Interviewer: What is the target?

Designer: VIN3-like protein 2 from Arabidopsis thaliana, possibly just one domain of it.

Interviewer: And the site?

Designer: A mostly helical surface and a loop near the C-terminus. None of these binders has been made or assayed, so structures and outcomes are all predictions.

Interviewer: The target reads: GGTESGLEHCVKIIRQLECSGHIDKNFAQDFLTWYSLRATSQEIRVVKDFIDTFIDDPMALAEQLIDTFDDRVSIKR

The starting antibody Fv reads: VH: EVQLQESGAELVRPGTSVKMSCKAAGYTSDDYYMGWVKQRPGHGLEWIGDISMEFGHANYNEKFKGKATLTADTSSSTAYMQLSSLTSEDSALYYCAREDFITPRALDYWGQGTLVTVSA VL: DIVMTQSPASLSASVGETVTITCRASENVYPYLTWYQQKQGKSPQLLVYNADMLAEGVPSRFSGSGSGTQFSLKINSLQPEDFGSYYCQHDYGYSSTFGTGTKLEIK

Modelled complex:
Amino acid sequence: GGTESGLEHCVKIIRQLECSGHIDKNFAQDFLTWYSLRATSQEIRVVKDFIDTFIDDPMALAEQLIDTFDDRVSIKR
Amino acid sequence: EVQLQESGAELVRPGTSVKMSCKAAGYTSDDYYMGWVKQRPGHGLEWIGDISMEFGHANYNEKFKGKATLTADTSSSTAYMQLSSLTSEDSALYYCAREDFITPRALDYWGQGTLVTVSA
Amino acid sequence: DIVMTQSPASLSASVGETVTITCRASENVYPYLTWYQQKQGKSPQLLVYNADMLAEGVPSRFSGSGSGTQFSLKINSLQPEDFGSYYCQHDYGYSSTFGTGTKLEIK
Repeated sequence: GGTESGLEHCVKIIRQLECSGHIDKNFAQDFLTWYSLRATSQEIRVVKDFIDTFIDDPMALAEQLIDTFDDRVSIKR
Repeated sequence: EVQLQESGAELVRPGTSVKMSCKAAGYTSDDYYMGWVKQRPGHGLEWIGDISMEFGHANYNEKFKGKATLTADTSSSTAYMQLSSLTSEDSALYYCAREDFITPRALDYWGQGTLVTVSA
Repeated sequence: DIVMTQSPASLSASVGETVTITCRASENVYPYLTWYQQKQGKSPQLLVYNADMLAEGVPSRFSGSGSGTQFSLKINSLQPEDFGSYYCQHDYGYSSTFGTGTKLEIK
């Protein structure tokens, strides 16, 4: 474990993906809202595993997060 | 205590540019976007855009693309807005306001506003 | 862009009355709907975020409600300090739009 909380680390990664254009701001906002408020501990582990696995490939990370979580993070309006 | 201190009022001529600043204090600005809002009498509030204070990535209202340029100096916790090719329509009060990317998802603290007057 | 329309544009009411201000979005913006109060000569202040969450320090006589495209701000038992202008806002993705505004005046 780092000195950084899991939420803080995830926020940094997602913001980096959004700022570099790999995800749009809508997905980033919905993802972080879902991650902090609704995600189960198993879902959080999957997110952390994707981040670790794809740390040097932001395009691949973005694709995996979208493919795996888009339906989970979407806000039903 | 969160504070956003905006630069002072500007009296400028049409066709010129102006650059204003918004210095953040009392919190770690890296976790926030800084939004910019225009207010003219009778026109309410208009969102201009926002900028990531950590990464310098800006988003713009389409209406203000080409008019406004947002930048940030992360080391000084200061956001800047430059308005170009000024006309009388740009005379307004301009606010900076902090946007929490996660919670709350709103403009939770506002500066005092920078008054820009464009006069021939 | 998403258009945010408020009604009424202006409203006169007496201290002690209850008023409701509405905001309609041209597209579904739930839950990213925010309300602000702006008193004369002052900066706007956050009242409600995520449609119905009261901001820190806001009196409980304020409440937000709504979902989808239809949202309301209700002010119970108006106080003298409640007069001013009210704006809704969506803040989702790369854009944000303020509502047209509602001016609340003392009758």

Designer: Numbering is sequential along each chain. Binder residues carry VH or VL; the rest are the target's.

Interviewer: Hypothetically, would VL Pro31Glu/Tyr32Met make binding worse or better?

Designer: Worse, by prediction. Neither the start nor this CDR-L1 mutant docks convincingly, so contacts can't explain it. We keep the start.

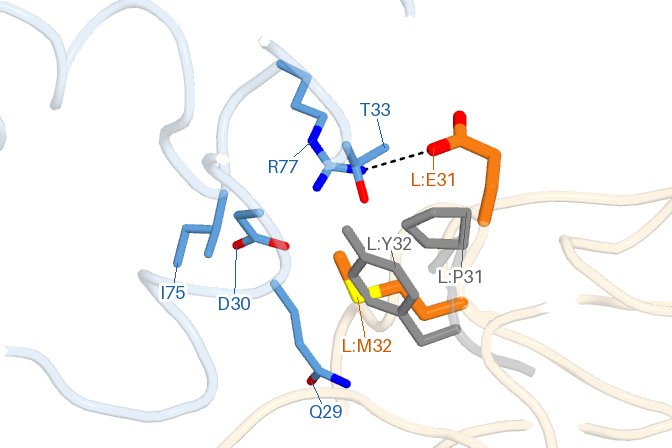
VL Pro31Glu/Tyr32Met near target Gln29, Asp30, Thr33, Ile75 and Arg77, with old side chains gray, new ones orange and target residues blue. The close-ups each come from a single predicted structure, whose polar contacts are dashed; the text follows the consensus of the predictions, so the two can differ.

Interviewer: Suppose VH Ser52His were introduced. What would happen?

Designer: Predicted binding improves greatly. A credible pose emerges, with this CDR-H2 histidine against Cys19. Its ring probably fills space that serine cannot. This becomes the best design so far, and each mutant builds on whichever holds that place.

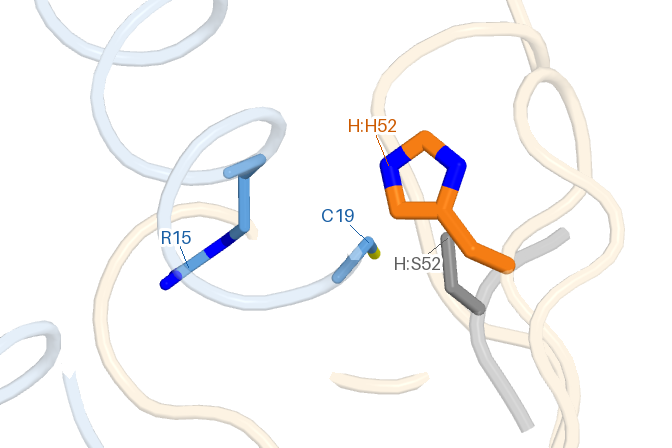
VH Ser52His with target Arg15 and Cys19.

Interviewer: Briefly: VL Tyr30Trp/Tyr92Arg and binding?

Designer: Little predicted effect. The tryptophan extends CDR-L1's contact from Arg77 to Ile75 and Lys76. In CDR-L3, arginine trades a graze of Asn26 for a salt bridge to Asp30. But VH Glu54 loses its bridge to Lys12, perhaps offsetting the gains. Neither swap stays.

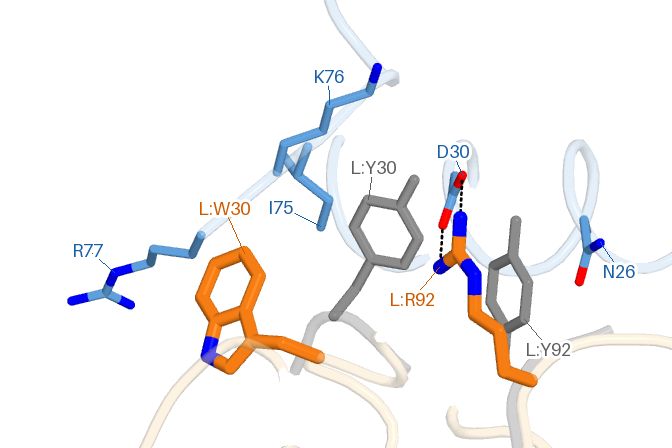
VL Tyr30Trp/Tyr92Arg with target Asn26, Asp30 and Ile75 to Arg77, the old binder overlaid on the new pose.

Interviewer: Determine whether binding rises after VH Ile102Phe.

Designer: No, it is predicted to fall. This CDR-H3 isoleucine nestles against Leu32 and Thr33, its backbone hydrogen-bonding to Arg15. Phenylalanine meets Ser36 instead, suggesting the ring fits poorly. Isoleucine stays.

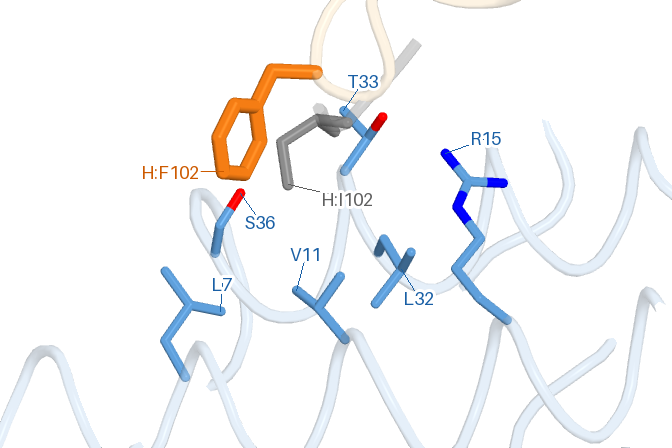
VH Ile102Phe with target Arg15, Leu32, Thr33 and Ser36.

Interviewer: Would VH Asp31Arg/Tyr33Thr weaken or strengthen binding?

Designer: Weaken it greatly, in the model. In CDR-H1, arginine puts positive charge beside Lys12, which aspartate only brushed, and threonine loses tyrosine's packing and hydrogen bond with Glu18. Either could hurt, and both are dropped.

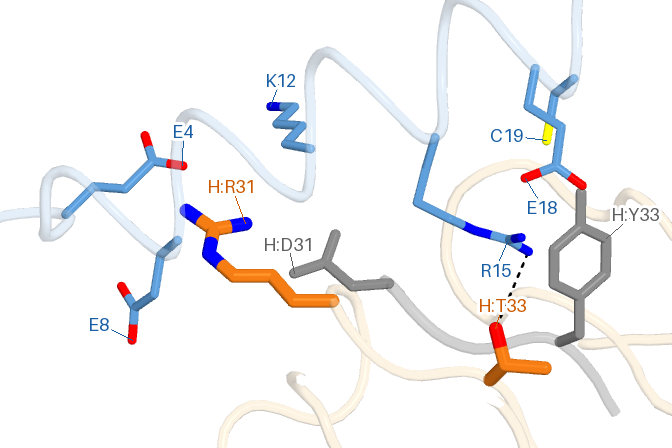
VH Asp31Arg/Tyr33Thr with target Lys12 and Glu18.

Interviewer: Suppose VL Tyr92Arg came alone?

Designer: Probably little change at all. The Asp30 salt bridge forms again, but VH Ile102 shifts from Arg15 and Leu32 toward Leu7. An exposed charge pair may gain little over contact with water. Tyrosine stays.

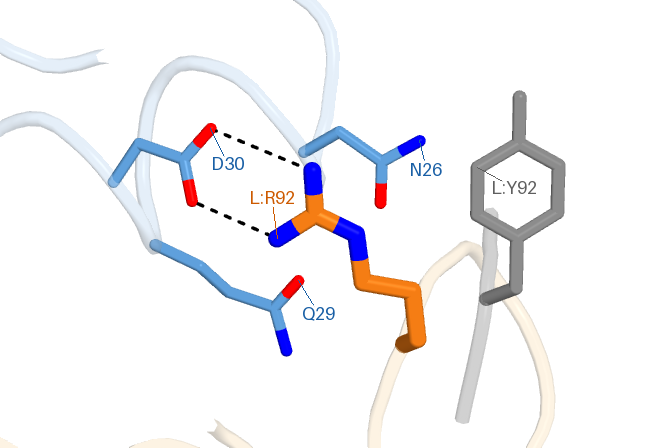
VL Tyr92Arg with target Asn26, Gln29 and Asp30.

Interviewer: Briefly: VH Arg105Gly/VL Tyr30Ser?

Designer: It improves predicted binding. Glycine removes a CDR-H3 positive charge lying against Lys25, plausibly easing repulsion. Serine replaces tyrosine's packing against Arg77 with a backbone hydrogen bond. The credit can't be divided, and both carry forward.

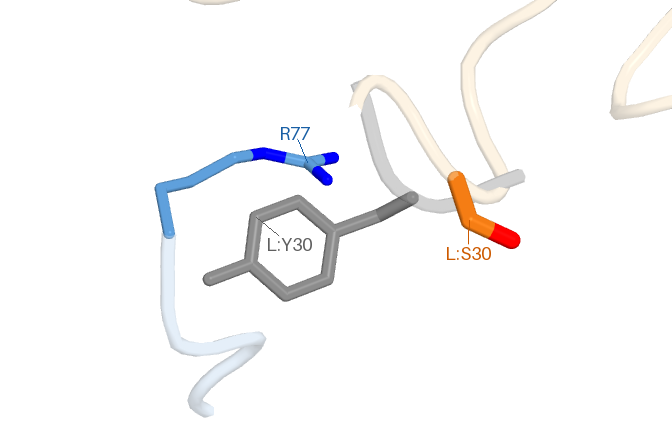
VL Tyr30Ser with target Arg77, the old binder overlaid on the new pose.

Interviewer: Does binding rise after VH Met53Pro/VL Tyr94Asp?

Designer: Yes, computed binding rises. VH position 53 has no lasting contact either way, though proline may stiffen CDR-H2. In CDR-L3, aspartate gives up tyrosine's contacts with Asp24 and Lys25, merely skimming the lysine, whose charge it may complement. VL Gly93 gains a backbone hydrogen bond to Asn26. Both swaps stay.

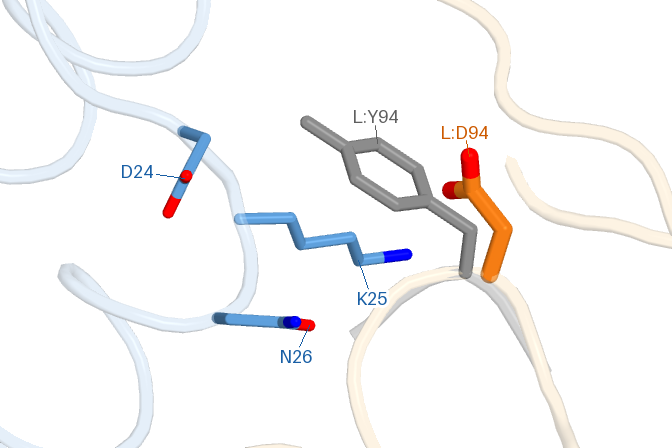
VL Tyr94Asp with target Asp24, Lys25 and Asn26.

Interviewer: Hypothetically, is VH Asn59Tyr/VL Gly93Leu worse or better?

Designer: Far worse, by prediction. The CDR-H2 tyrosine keeps the Lys25 contact and hydrogen-bonds to Glu18, but VH Tyr33 stops packing there. Leucine keeps glycine's backbone bond to Asn26 and loses the one to Gln29, possibly through crowding. We discard both.

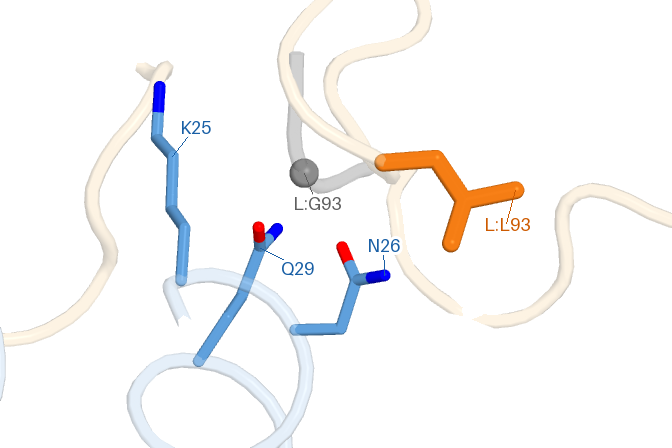
VL Gly93Leu with target Lys25, Asn26 and Gln29.

Interviewer: What would happen with VL Asn28Tyr?

Designer: Binding would probably weaken. This CDR-L1 asparagine's backbone hydrogen-bonds to Arg77. Tyrosine instead leans on Arg77 and bonds to Lys76's backbone, apparently a poor trade, though the contacts don't show why. Asparagine stays.

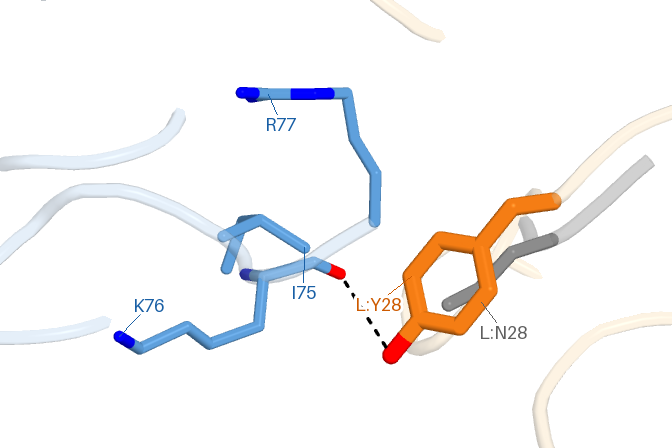
VL Asn28Tyr with target Ile75, Lys76 and Arg77.

Interviewer: Briefly: VH Asp31Gln/His52Ile?

Designer: It severely impairs predicted binding. VH Asp31 by now forms a salt bridge with Lys12, which neutral glutamine cannot, although VH Asp30 steps in. Isoleucine loses histidine's contact with Cys19, again suggesting the ring matters. Neither is kept.

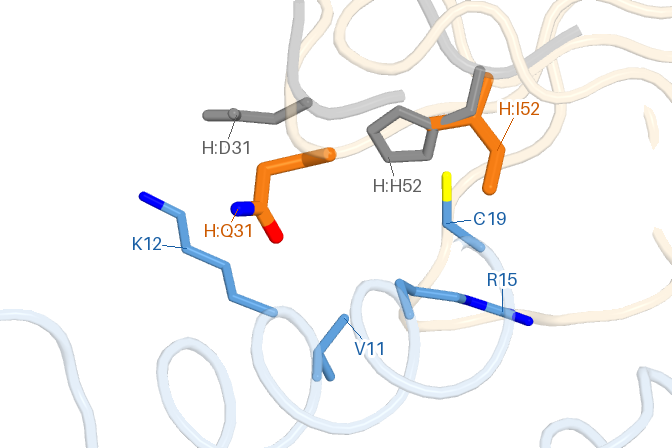
VH Asp31Gln/His52Ile with target Val11, Lys12, Arg15 and Cys19.

Interviewer: Determine whether binding rises after VH Tyr33Phe/VL Gly93Met.

Designer: No, the prediction falls steeply. Phenylalanine still touches Arg15 but, lacking the hydroxyl, loses Glu18. Methionine rests against Asn26 without glycine's backbone bonds to Asn26 and Gln29. Either loss could be responsible, and we drop both swaps.

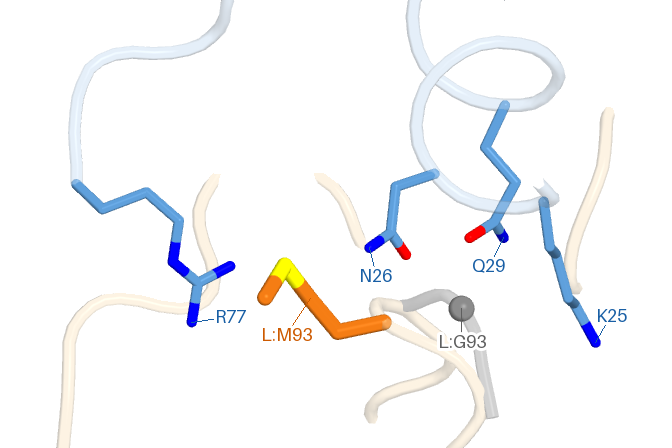
VL Gly93Met with target Lys25, Asn26 and Gln29.

Interviewer: Would VH Pro104Val/VL Asp91Asn be worse or better?

Designer: Better, in the model. In CDR-H3, valine lies against Lys25 and Gln29, where proline met Arg15 and Gln29, and VH Phe101 regains a backbone bond to Arg15. In CDR-L3, asparagine keeps aspartate's backbone bond to Gln29 while shedding a charge that may be costly to bury. Both join the best design so far.

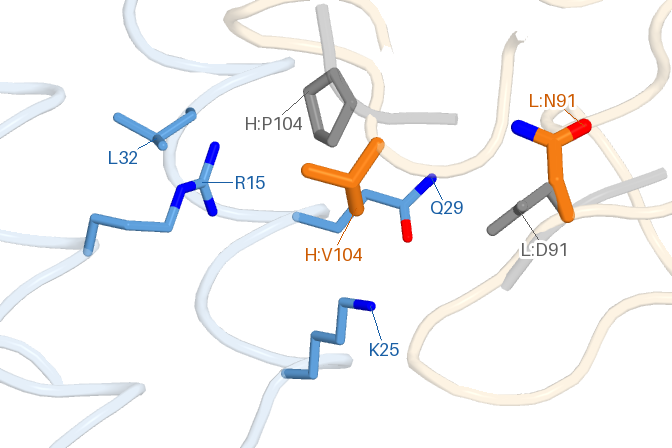
VH Pro104Val/VL Asp91Asn with target Arg15, Lys25, Gln29 and Leu32.

Interviewer: Suppose VH Phe101Ile were introduced?

Designer: Binding would likely weaken. Isoleucine keeps this CDR-H3 position's Val11 contact and backbone bond to Arg15 but loses Glu8. The broader ring seems to cover the helix better, and it stays.

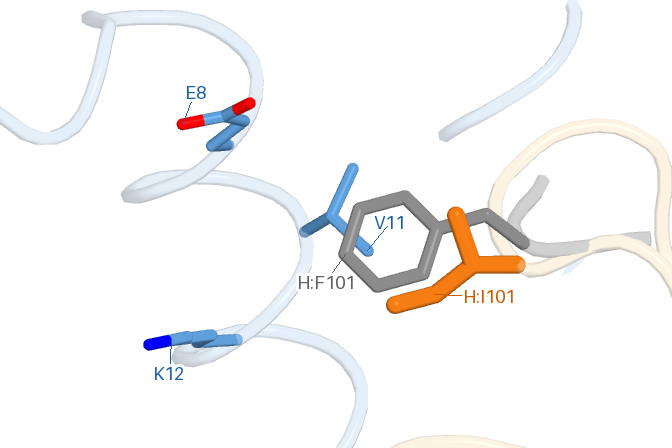
VH Phe101Ile with target Glu8, Val11 and Lys12.

Interviewer: Briefly: VH Asp31Ser/VL Tyr32Phe?

Designer: It greatly impairs modelled binding. Serine gives up the Lys12 salt bridge. Phenylalanine still sits against Gln29, Thr33 and Ile75, but lacks tyrosine's hydrogen bonds to Asp30 and Thr33. Both polar losses may count, and neither swap stays.

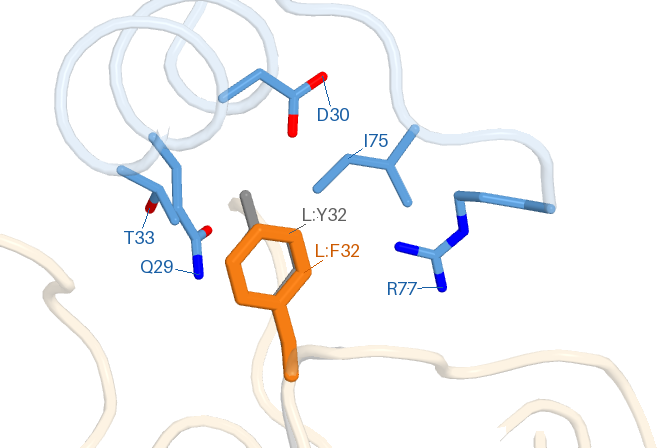
VL Tyr32Phe with target Gln29, Asp30, Thr33 and Ile75.

Interviewer: Does binding rise after VH Tyr33Asn/Phe55Thr?

Designer: No, it is predicted to fall sharply. The tyrosine touches Arg15, Glu18 and Lys25, while the CDR-H2 phenylalanine covers Arg15, Gln16 and Cys19. With small polar replacements, no reliable pose remains, so the rings may jointly anchor the binder. We keep them.

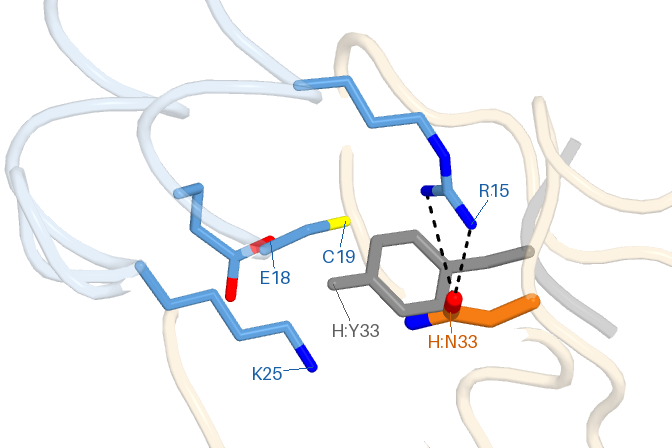
VH Tyr33Asn with target Arg15, Glu18, Cys19 and Lys25.

Interviewer: Hypothetically, is VH Glu99Val/VL Asp94Tyr worse or better?

Designer: Far worse, by prediction. The restored tyrosine regains Asp24 and a firmer hold on Lys25, but VH Tyr33 loses its packing with Glu18 and Lys25. Neither residue at VH 99, in CDR-H3, steadily touches the target, so any effect there is presumably indirect. Both are dropped.

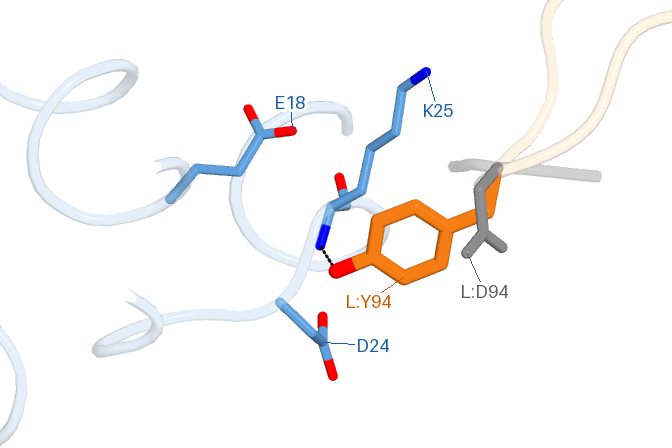
VL Asp94Tyr with target Glu18, Asp24 and Lys25.

Interviewer: Which design is best overall?

Designer: The one carrying VH Ser52His/Met53Pro/Pro104Val/Arg105Gly and VL Tyr30Ser/Asp91Asn/Tyr94Asp. It is predicted to bind far better than the start, with a confidently modelled interface.

Its sequences are: VH: EVQLQESGAELVRPGTSVKMSCKAAGYTSDDYYMGWVKQRPGHGLEWIGDIHPEFGHANYNEKFKGKATLTADTSSSTAYMQLSSLTSEDSALYYCAREDFITVGALDYWGQGTLVTVSA VL: DIVMTQSPASLSASVGETVTITCRASENVSPYLTWYQQKQGKSPQLLVYNADMLAEGVPSRFSGSGSGTQFSLKINSLQPEDFGSYYCQHNYGDSSTFGTGTKLEIK

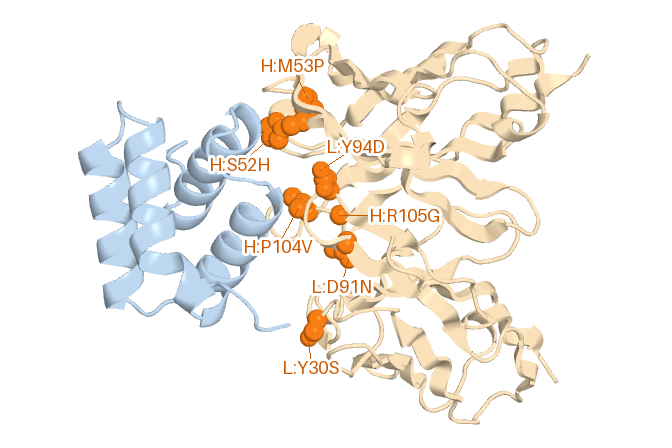
The final complex, with the target pale blue, the binder pale orange and side chains changed from the start as orange spheres.

Interviewer: What does this target want from a binder?

Designer: The predictions favor rings along the helix bearing Arg15: VH His52 and Phe55 at Cys19, VH Phe101 at Glu8 and Val11, and VH Tyr33 with its hydroxyl at Glu18. Aliphatic VH Ile102 suits Leu7 and Leu32, as VH Val104 suits Lys25 and Gln29. Acidic VH Asp31 and Asp50 pair with Lys12 and Lys25.

They also favor VL Tyr32 and Tyr92 hydrogen-bonding to Asp30, VL Gly93 presenting its backbone to Asn26 and Gln29, and small polar VL Asn28 and Ser30 beside Arg77.

They argue against positive charge near those lysines, stripping the hydroxyl from VH Tyr33 or VL Tyr32, and adding bulk at VH 102, VL 28 or VL 93. Much of this rests on paired swaps, so the individual contributions remain uncertain.